# Editing an antibody Fv against a fish Ig-like protein

The starting design was an antibody Fv, modelled with its heavy chain (HC) against strands of the target and its light chain (LC) along an adjoining loop. The target was an Ig-like domain-containing protein from a teleost fish, possibly just one domain of it.

Target: MTPSICFLLCWLALPLQGLEIFNPEEVEYIRSNATATVGGSVTLGCGTVAPTIYIWGFTKPGTDNNVAVAHNYGLGPKVQAQFGSLGRIQLQENSSALVIEELQKDAAGMYTCQALFDTDEGARITFYFTRLEVEDN

Starting design: VH: QVQLQQSGAELVRPGASVTLSCKASGYRFAGMYIHWVKQTPVHGLEWIGTIENITGMTAYNQKFKGKAILTAGKSSSTAYMELRSLTSEDSAVYYCTGRDRRNIYWGQGTLVTVSA VL: DVVMTQTPLSLPVSLGDQASISCRSSQSLLNKYGDTLLHWYLQKPGQSPNLLIYKVSNRASGVPDRFSGSGSGTDFTLKISRVEAEDLGVYFCSQDTYDPSTFGGGTKLEIK

Folding the sequences together gives this model.
Amino acid sequence: MTPSICFLLCWLALPLQGLEIFNPEEVEYIRSNATATVGGSVTLGCGTVAPTIYIWGFTKPGTDNNVAVAHNYGLGPKVQAQFGSLGRIQLQENSSALVIEELQKDAAGMYTCQALFDTDEGARITFYFTRLEVEDN
Amino acid sequence: QVQLQQSGAELVRPGASVTLSCKASGYRFAGMYIHWVKQTPVHGLEWIGTIENITGMTAYNQKFKGKAILTAGKSSSTAYMELRSLTSEDSAVYYCTGRDRRNIYWGQGTLVTVSA
Amino acid sequence: DVVMTQTPLSLPVSLGDQASISCRSSQSLLNKYGDTLLHWYLQKPGQSPNLLIYKVSNRASGVPDRFSGSGSGTDFTLKISRVEAEDLGVYFCSQDTYDPSTFGGGTKLEIK
């Protein structure tokens, strides 16, 4: 089943709120959709190469409050305990991918990963936006 | 080169609110994660919460949820912390701190004194 | 919340002495990814805290090798092989394994 035209247009038209960017043309934005079932699992990507620093956020449908779910600020990976209502949240070892197992219906929404890559020429930032839909069994 | 410049000391009355700011300057990187830390002689250092200043993404210590509200400026490298319903227990030095790929930066601290 | 207990609270030393500071957590700090997120900070007089050691034993950039960290589980130690005047201040351990992150009460390193 294809998404509605309104869903696609609203998704693609979302501005990056609160963004202060040294050079906005150098920031990369990657958007995707994912569908999973209650009780199942999903893996949400944040690059094919592990970033130096990353943070995953979740925005509940119908709100604009983006709340951190998991991160690695360069001192080790951490998952925020208060988000167990989404399912069993994990980060993969040596990866920035967010894994949610035992998915709950409330896990539907927008997942944002900000990935910072340390290069010889300076930091590069990529935002990964994934709209997750969770279906009943 | 990067500095976190915090707003000046505050003398406020119980029941009021205050907003502290933390501005990153001299940075050459987009995006900064800002952590807020409370320091008192009795309780030492306490992590309050974290904001990512590009997207406004937040995480809170549950002890401070409702007391502290973290926001970020839409067009600046500035993070804000509002402290609500102030009491004498909120008198402290408040630090912002952040990390880029090579370094860790701390603001100079903001003294908040709550006095009737 | 995970309680971080430091001993001693005050550590008087002479310059050149070896110093040892203990940090004990109320729960194991080994996370499910195999990392132990125990860190050490130094706050020099009139300054903000600065990172010294992360993940038990890794020195932060610019930290001299006279600083070493060790330990596992719930018991951790920071050692300074030869105390210099610039090492004076308050040392804090912290943990990031459990939410919220918490700090020890501090150990003041001072001259006798």
């Amino acid at each position: 089943m294809t998404p509605s035209i309104c869903f696609l247009l609203c998704w693609l038209a979302l501005p990056l709120q609160g963004l202060e960017i040294f050079n906005p043309e150098e920031v990369e934005y990657i958007r995707s959709n994912a569908t999973a079932t209650v009780g199942g699992s999903v893996t949400l990507g944040c690059g094919t190469v592990a970033p130096t620093i990353y943070i995953w956020g979740f925005t509940k449908p119908g709100t604009d409050n983006n709340v951190a779910v998991a991160h690695n600020y360069g001192l080790g990976p951490k998952v925020q305990a208060q988000f167990g209502s989404l399912g069993r949240i994990q980060l993969q070892e040596n990866s920035s991918a967010l894994v949610i197992e035992e998915l709950q219906k409330d896990a539907a929404g927008m997942y944002t990963c900000q990935a910072l890559f340390d290069t010889d020429e300076g930091a590069r930032i990529t935002f990964y936006f994934t709209r997750l839909e969770v279906e009943d069994n | 080169q990067v500095q976190l410049q915090q707003s000046g000391a505050e003398l406020v009355r119980p029941g009021a609110s205050v907003t502290l700011s933390c501005k990153a300057s001299g940075y050459r990187f987009a995006g900064m994660y800002i952590h807020w830390v409370k320091q008192t002689p009795v309780h030492g250092l306490e992590w309050i919460g974290t904001i990512e200043n590009i997207t406004g993404m937040t995480a809170y210590n549950q002890k401070f949820k409702g007391k502290a509200i973290l926001t970020a400026g839409k067009s600046s490298s500035t993070a804000y912390m509002e402290l609500r319903s102030l009491t004498s227990e909120d008198s402290a030095v408040y630090y912002c701190t952040g990390r880029d790929r090579r370094n860790i930066y701390w603001g100079q601290g903001t003294l908040v004194t709550v006095s009737a | 919340d995970v309680v971080m207990t430091q001993t001693p609270l005050s550590l008087p030393v002479s310059l050149g002495d070896q110093a040892s500071i203990s940090c004990r957590s109320s729960q194991s700090l080994l996370n499910k990814y195999g990392d132990t997120l125990l860190h050490w900070y130094l706050q020099k007089p009139g300054q903000s805290p600065n990172l010294l050691i992360y993940k038990v034993s890794n020195r932060a950039s610019g930290v001299p090798d006279r600083f070493s960290g060790s330990g596992s589980g719930t018991d951790f130690t920071l050692k300074i092989s030869r105390v210099e005047a610039e090492d004076l201040g308050v040392y804090f351990c912290s943990q990031d394994t459990y939410d919220p992150s918490t700090f020890g009460g501090g150990t003041k390193l001072e001259i006798k």

Numbering is sequential along each chain, and residues without an HC or LC label belong to the target. All structures were computed, and so was every verdict on whether an edit helped binding, hurt it or left it alone; nothing was measured.

At the outset, HC Tyr33, HC His35 and HC Arg99 gathered around Tyr73. HC Met57 lay across Ile55 and its neighbours, and HC Arg101 formed a salt bridge with Asp118. The light chain touched the stretch from Leu75 to Lys78, as well as Leu91. Each step edited the best design so far, called the parent.

Step 1. LC Lys55Tyr scored far below the parent. The lysine, in CDR-L2, had packed against Leu75. The variant could not be placed reliably on the target, so its contacts were unknown, but a rigid ring may fit poorly where a slender, flexible chain had rested.

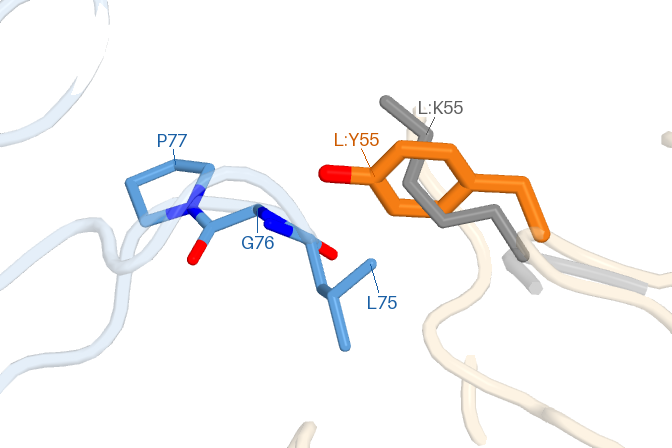
LC Lys55Tyr overlaid on the parent's pose near Leu75, Gly76 and Pro77, with the old side chain gray, the new one orange and target residues blue. In every panel, a dashed line is a polar contact in that particular model; the text goes by what most predictions agree on, which may be fewer bonds.

Step 2. HC Met57Tyr with LC Tyr98Trp was predicted to destabilize the complex. The methionine had spread over Ile55 to Gly57 and Asn66 to Ala68, while the tyrosine only grazed Lys78. Both replacements were bulkier, but with no dependable pose, neither could be singled out.

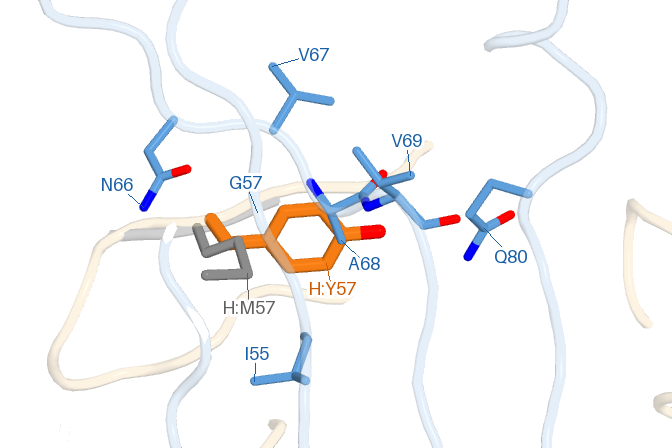
HC Met57Tyr overlaid on the parent's pose among Ile55, Gly57 and Asn66 to Ala68.

Step 3. HC Gly31Asn was inferior by the score. This CDR-H1 glycine had sat just within reach of Gln114. The variant's position was uncertain; perhaps the loop had no room for a side chain, or needed glycine's backbone freedom.

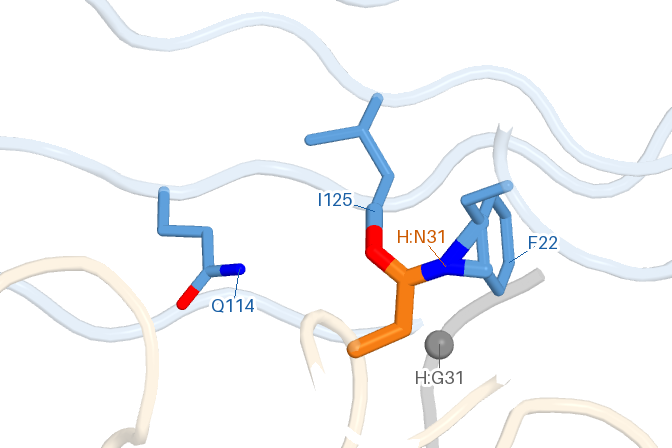
HC Gly31Asn near Phe22, Gln114 and Ile125.

Step 4. HC Arg99Thr was expected to be a weaker binder. From CDR-H3, the arginine had hydrogen-bonded to the Tyr73 backbone and packed on Tyr73 and Leu75. Threonine may have given up that reach with nothing in return, though no trustworthy pose emerged to check this.

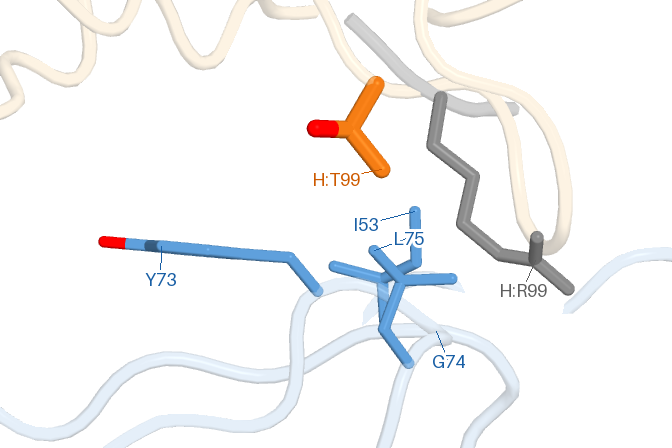
HC Arg99Thr beside Ile53, Tyr73, Gly74 and Leu75.

Step 5. HC Thr58His scored far above the parent and replaced it. The threonine, in CDR-H2, had made backbone-to-backbone hydrogen bonds with Asn66 and Ala68. Histidine kept these, packed on Asn65 and Val67, and added hydrogen bonds to Asn65 and the Asn66 backbone. Its flat, polar ring probably suited this edge by offering both surface and bonding partners. Elsewhere, HC Thr55 gained a hydrogen bond to Asn66, and the HC Gly31 backbone gained one to Gln114.

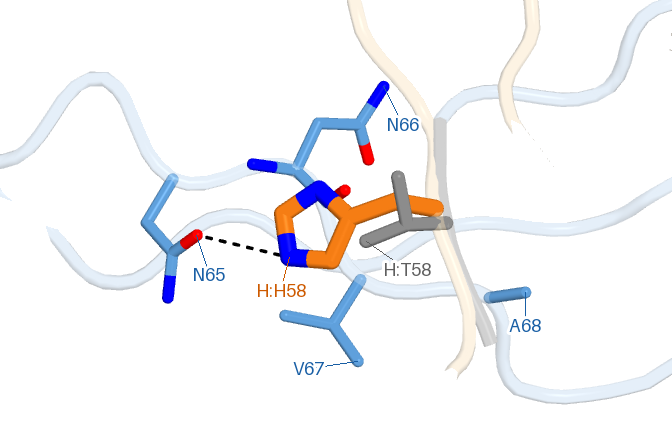
HC Thr58His alongside Asn65, Asn66, Val67 and Ala68.

Step 6. LC Lys55Tyr with LC Asp99Tyr was predicted to destabilize the complex severely. The aspartate, in CDR-L3, had formed a salt bridge with Lys78, packed on Gln80 and hydrogen-bonded to the Ala81 backbone. Tyrosine cannot supply that charge. However, the pose was unresolved and LC Lys55Tyr had already been very costly alone, so the aspartate's share was unclear.

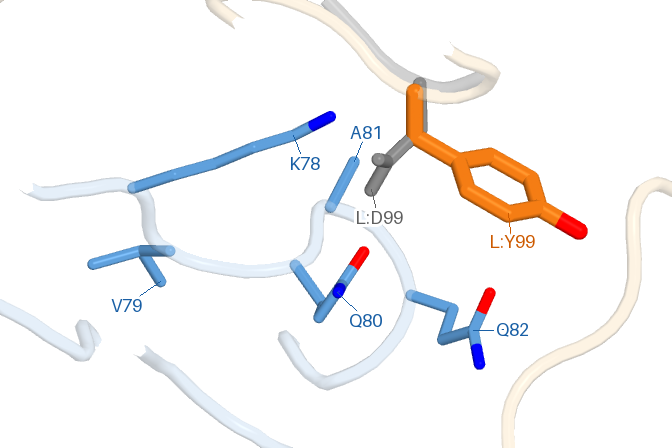
LC Asp99Tyr overlaid on the parent's pose beside Lys78, Gln80 and Ala81.

Step 7. HC Arg99Pro with HC Arg101Tyr was superior by the score, and both edits were carried forward. HC Arg99 had packed on Ile53 and bonded to the Tyr73 backbone, whereas proline merely brushed Tyr73. HC Arg101 had lain against Asp118, Gly122 and Ala123, whereas tyrosine found no consistent partner. Although HC Ile104 gained packing on Leu75, the contacts did not explain the improvement. Proline may have favoured a useful CDR-H3 shape that threonine could not, but it was never tested alone.

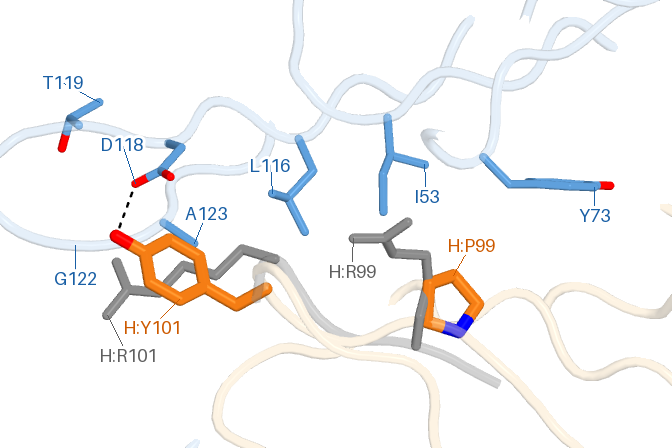
HC Arg99Pro and HC Arg101Tyr near Ile53, Tyr73, Asp118 and Ala123.

Step 8. HC Ala30Arg with LC His39Ile scored below the parent. Arginine retained the alanine's packing on Phe22 and added a hydrogen bond to its backbone. Isoleucine lost the histidine's faint contact with Leu75, and LC Asp96 gained a salt bridge with Lys78. The new polar contacts did not translate into a better design, and the cause of the decline was not evident.

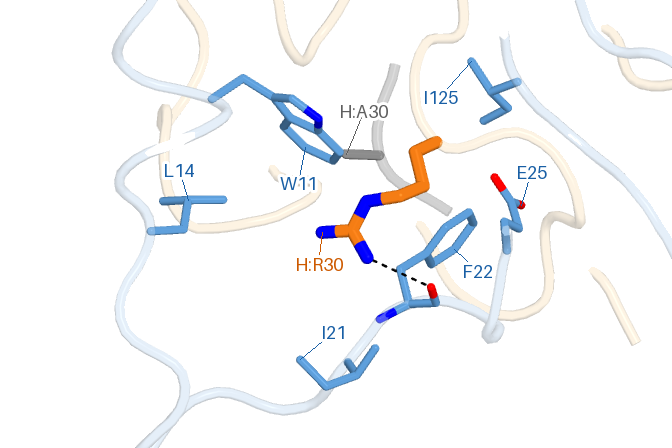
HC Ala30Arg near Trp11, Ile21, Phe22 and Ile125.

Step 9. HC Phe29Tyr was expected to bind more weakly than the parent. The ring moved from Ile125 to Ile53 and Leu116, while neighbouring HC Ala30 lost its packing on Phe22 and gained a backbone hydrogen bond to Gln114. The added hydroxyl may have been a poor match for these greasy surroundings.

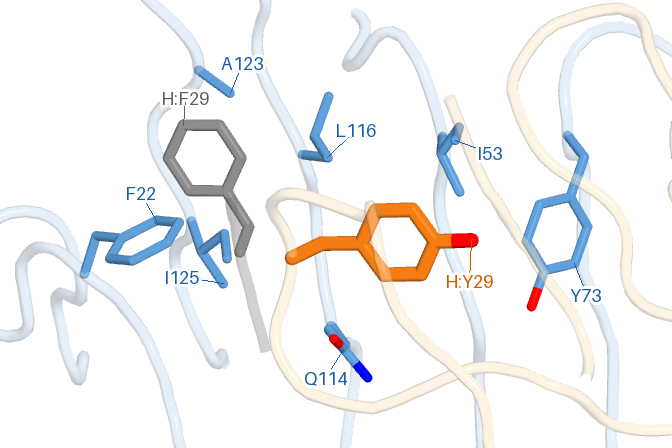
HC Phe29Tyr among Ile53, Leu116 and Ile125.

Step 10. HC Ile54Tyr with HC Gly56Gln was predicted to stabilize the complex, and this variant became the parent. The isoleucine had packed on Phe127. Tyrosine reached both Phe127 and Phe22 and hydrogen-bonded to the target's Tyr29, a plausible fit for an aromatic patch with a polar rim. Glutamine, like glycine, hardly touched Asn66. The contacts pointed to the tyrosine, though the edits were not separated. Farther away, LC Tyr33 left Pro77 and bonded to Gln90.

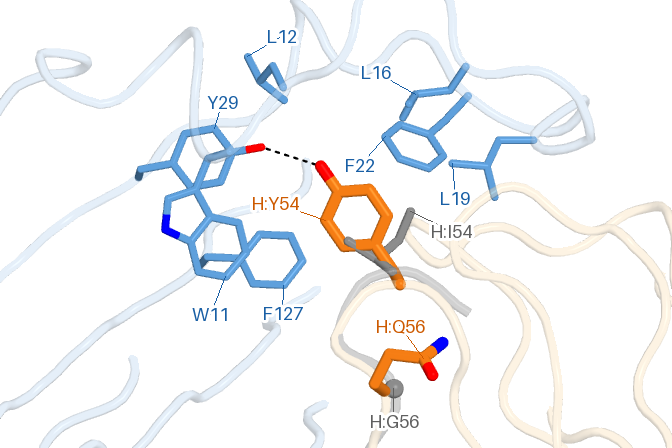
HC Ile54Tyr and HC Gly56Gln, shown with Phe22, Tyr29 and Phe127 of the target.

Step 11. HC Tyr101Ser was inferior by the score. In this parent, the tyrosine had settled against Thr52, Ile53 and Gly74, while serine touched Asp118 instead. The pose shifted, pulling HC Phe29 off Ile53 and Ile55, and HC Arg28 off Leu116. A new salt bridge between HC Arg102 and Asp118 did not make up the difference, suggesting that the large ring helped seat the heavy chain.

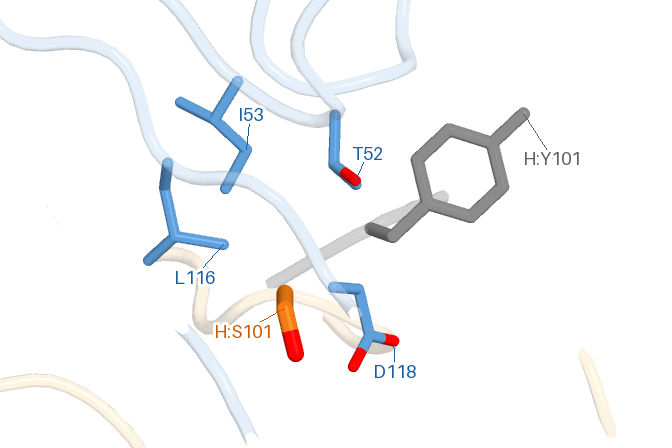
HC Tyr101Ser near Thr52, Ile53 and Asp118, with the parent overlaid on the new pose.

Step 12. HC Tyr33Glu with LC Tyr98Arg was expected to be a much weaker binder. HC Tyr33 had packed on Ile55, His71 and Tyr73 and hydrogen-bonded to His71. Glutamate packed and bonded only with Tyr73. LC Tyr98 had made a backbone hydrogen bond to Lys78, but arginine held no lasting contact. Lost aromatic packing and a positive charge near Lys78 could both have contributed.

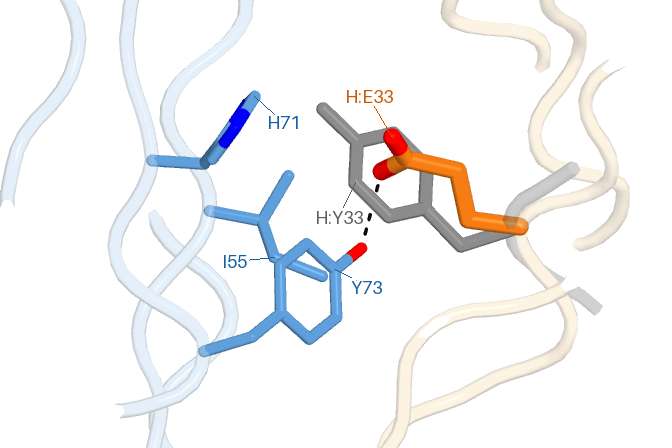
HC Tyr33Glu beside Ile55, His71 and Tyr73.

Step 13. HC Thr55Ile scored below the parent. The threonine had packed on Trp11 and Phe127 and bonded to Asn66 through both backbone and side chain. Isoleucine kept the backbone bond but packed on Thr112 instead, and several light-chain contacts disappeared. The larger side chain may have sat poorly here, besides lacking a hydroxyl.

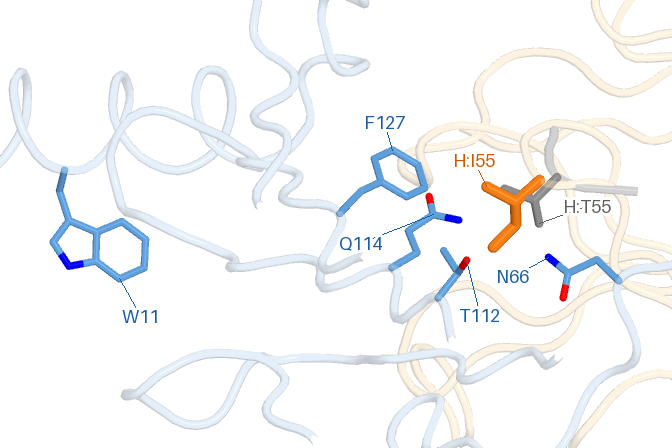
HC Thr55Ile among Trp11, Asn66, Thr112 and Phe127.

Step 14. HC His35Glu with LC Ser101Gly was far inferior by the score. The histidine had hydrogen-bonded to Tyr73, which glutamate scarcely reached, while both serine and glycine only skimmed Lys78. The binder shifted, HC Phe29 left Ile53 and Ile55, and HC Arg28 lost its salt bridge with Asp118. An acid at this probably sheltered position was the likelier cause, although it was not tested alone.

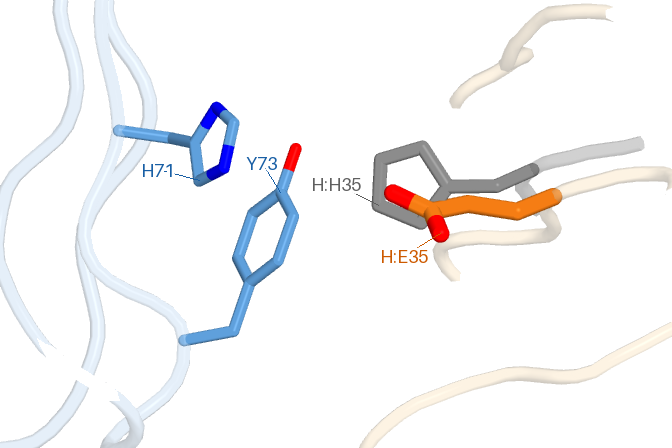
HC His35Glu near His71 and Tyr73.

Step 15. HC Phe29Leu with HC Thr55Val scored about level with the parent, which was retained. Phenylalanine had packed on Ile53, Ile55 and Gln114; leucine packed on Ile53 and Leu116. Valine lost the side-chain bond to Asn66 but kept the backbone bond and, unlike isoleucine, the Phe127 contact. Unless the edits offset each other, this suggested that HC 29 needed a nonpolar side chain and that size mattered more than the hydroxyl at HC 55.

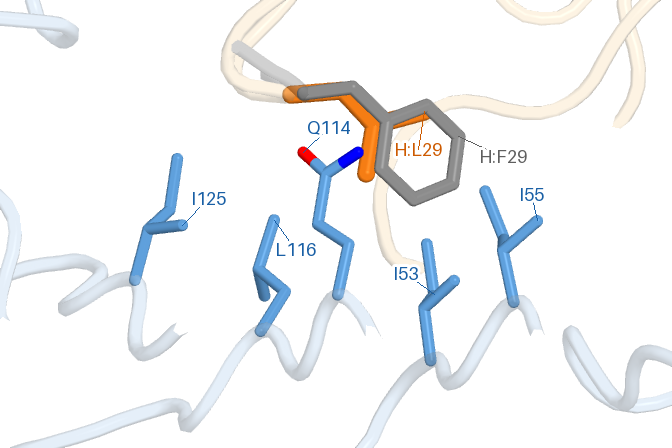
HC Phe29Leu among Ile53, Ile55, Gln114 and Leu116.

Step 16. LC Tyr33Asn was predicted to leave the complex about as stable, and the parent stayed. The tyrosine, in CDR-L1, had hydrogen-bonded to Gln90 and packed along Gln90 to Gln92. Asparagine instead packed on Pro77 and bonded to the Leu91 backbone, apparently a fair exchange.

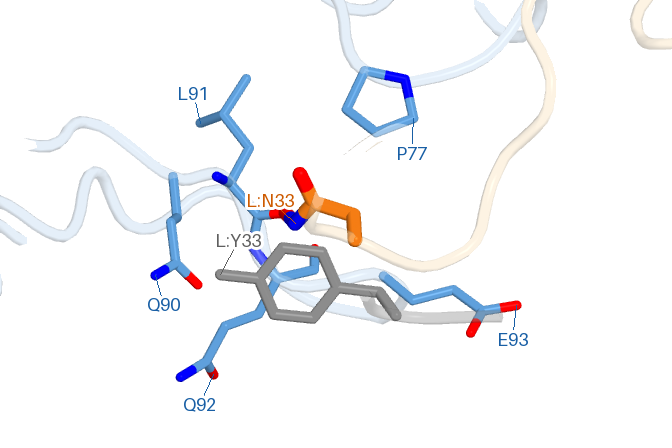
LC Tyr33Asn near Pro77, Gln90, Leu91 and Gln92.

The best design overall came from step 10. It carried HC Ile54Tyr, Gly56Gln, Thr58His, Arg99Pro and Arg101Tyr with an unchanged light chain. It scored far above the start, and its interface was modelled with confidence.

Final design: VH: QVQLQQSGAELVRPGASVTLSCKASGYRFAGMYIHWVKQTPVHGLEWIGTIENYTQMHAYNQKFKGKAILTAGKSSSTAYMELRSLTSEDSAVYYCTGPDYRNIYWGQGTLVTVSA VL: DVVMTQTPLSLPVSLGDQASISCRSSQSLLNKYGDTLLHWYLQKPGQSPNLLIYKVSNRASGVPDRFSGSGSGTDFTLKISRVEAEDLGVYFCSQDTYDPSTFGGGTKLEIK

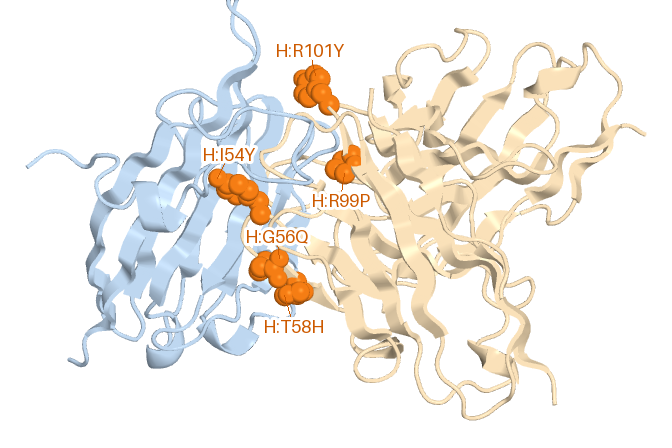
The final complex, with the target pale blue, the binder pale orange and side chains that differ from the start as orange spheres.

The predictions favoured a binder whose CDR-H2 backbone paired with Asn66 and Ala68. Histidine at HC 58 gave the clearest single gain, though its Asn65 contacts did not persist in the final model. Around it, the preferred arrangement had a small residue at HC 55, methionine at HC 57 and, on paired evidence, tyrosine at HC 54 against Phe22 and Phe127.

The surface around Ile53, Ile55 and Tyr73 appeared to want rings and nonpolar packing: phenylalanine or perhaps leucine at HC 29, tyrosine at HC 33, histidine at HC 35, and proline at HC 99 together with tyrosine at HC 101. The favoured light chain kept LC Lys55 against Leu75 and LC Asp99 opposite Lys78, while LC 33 accepted either tyrosine or asparagine.

The predictions argued against tyrosine at LC 55 or HC 29, asparagine at HC 31, isoleucine at HC 55, threonine at HC 99 and serine at HC 101. On less direct evidence, they also disfavoured acids beside Tyr73 and a positive charge facing Lys78.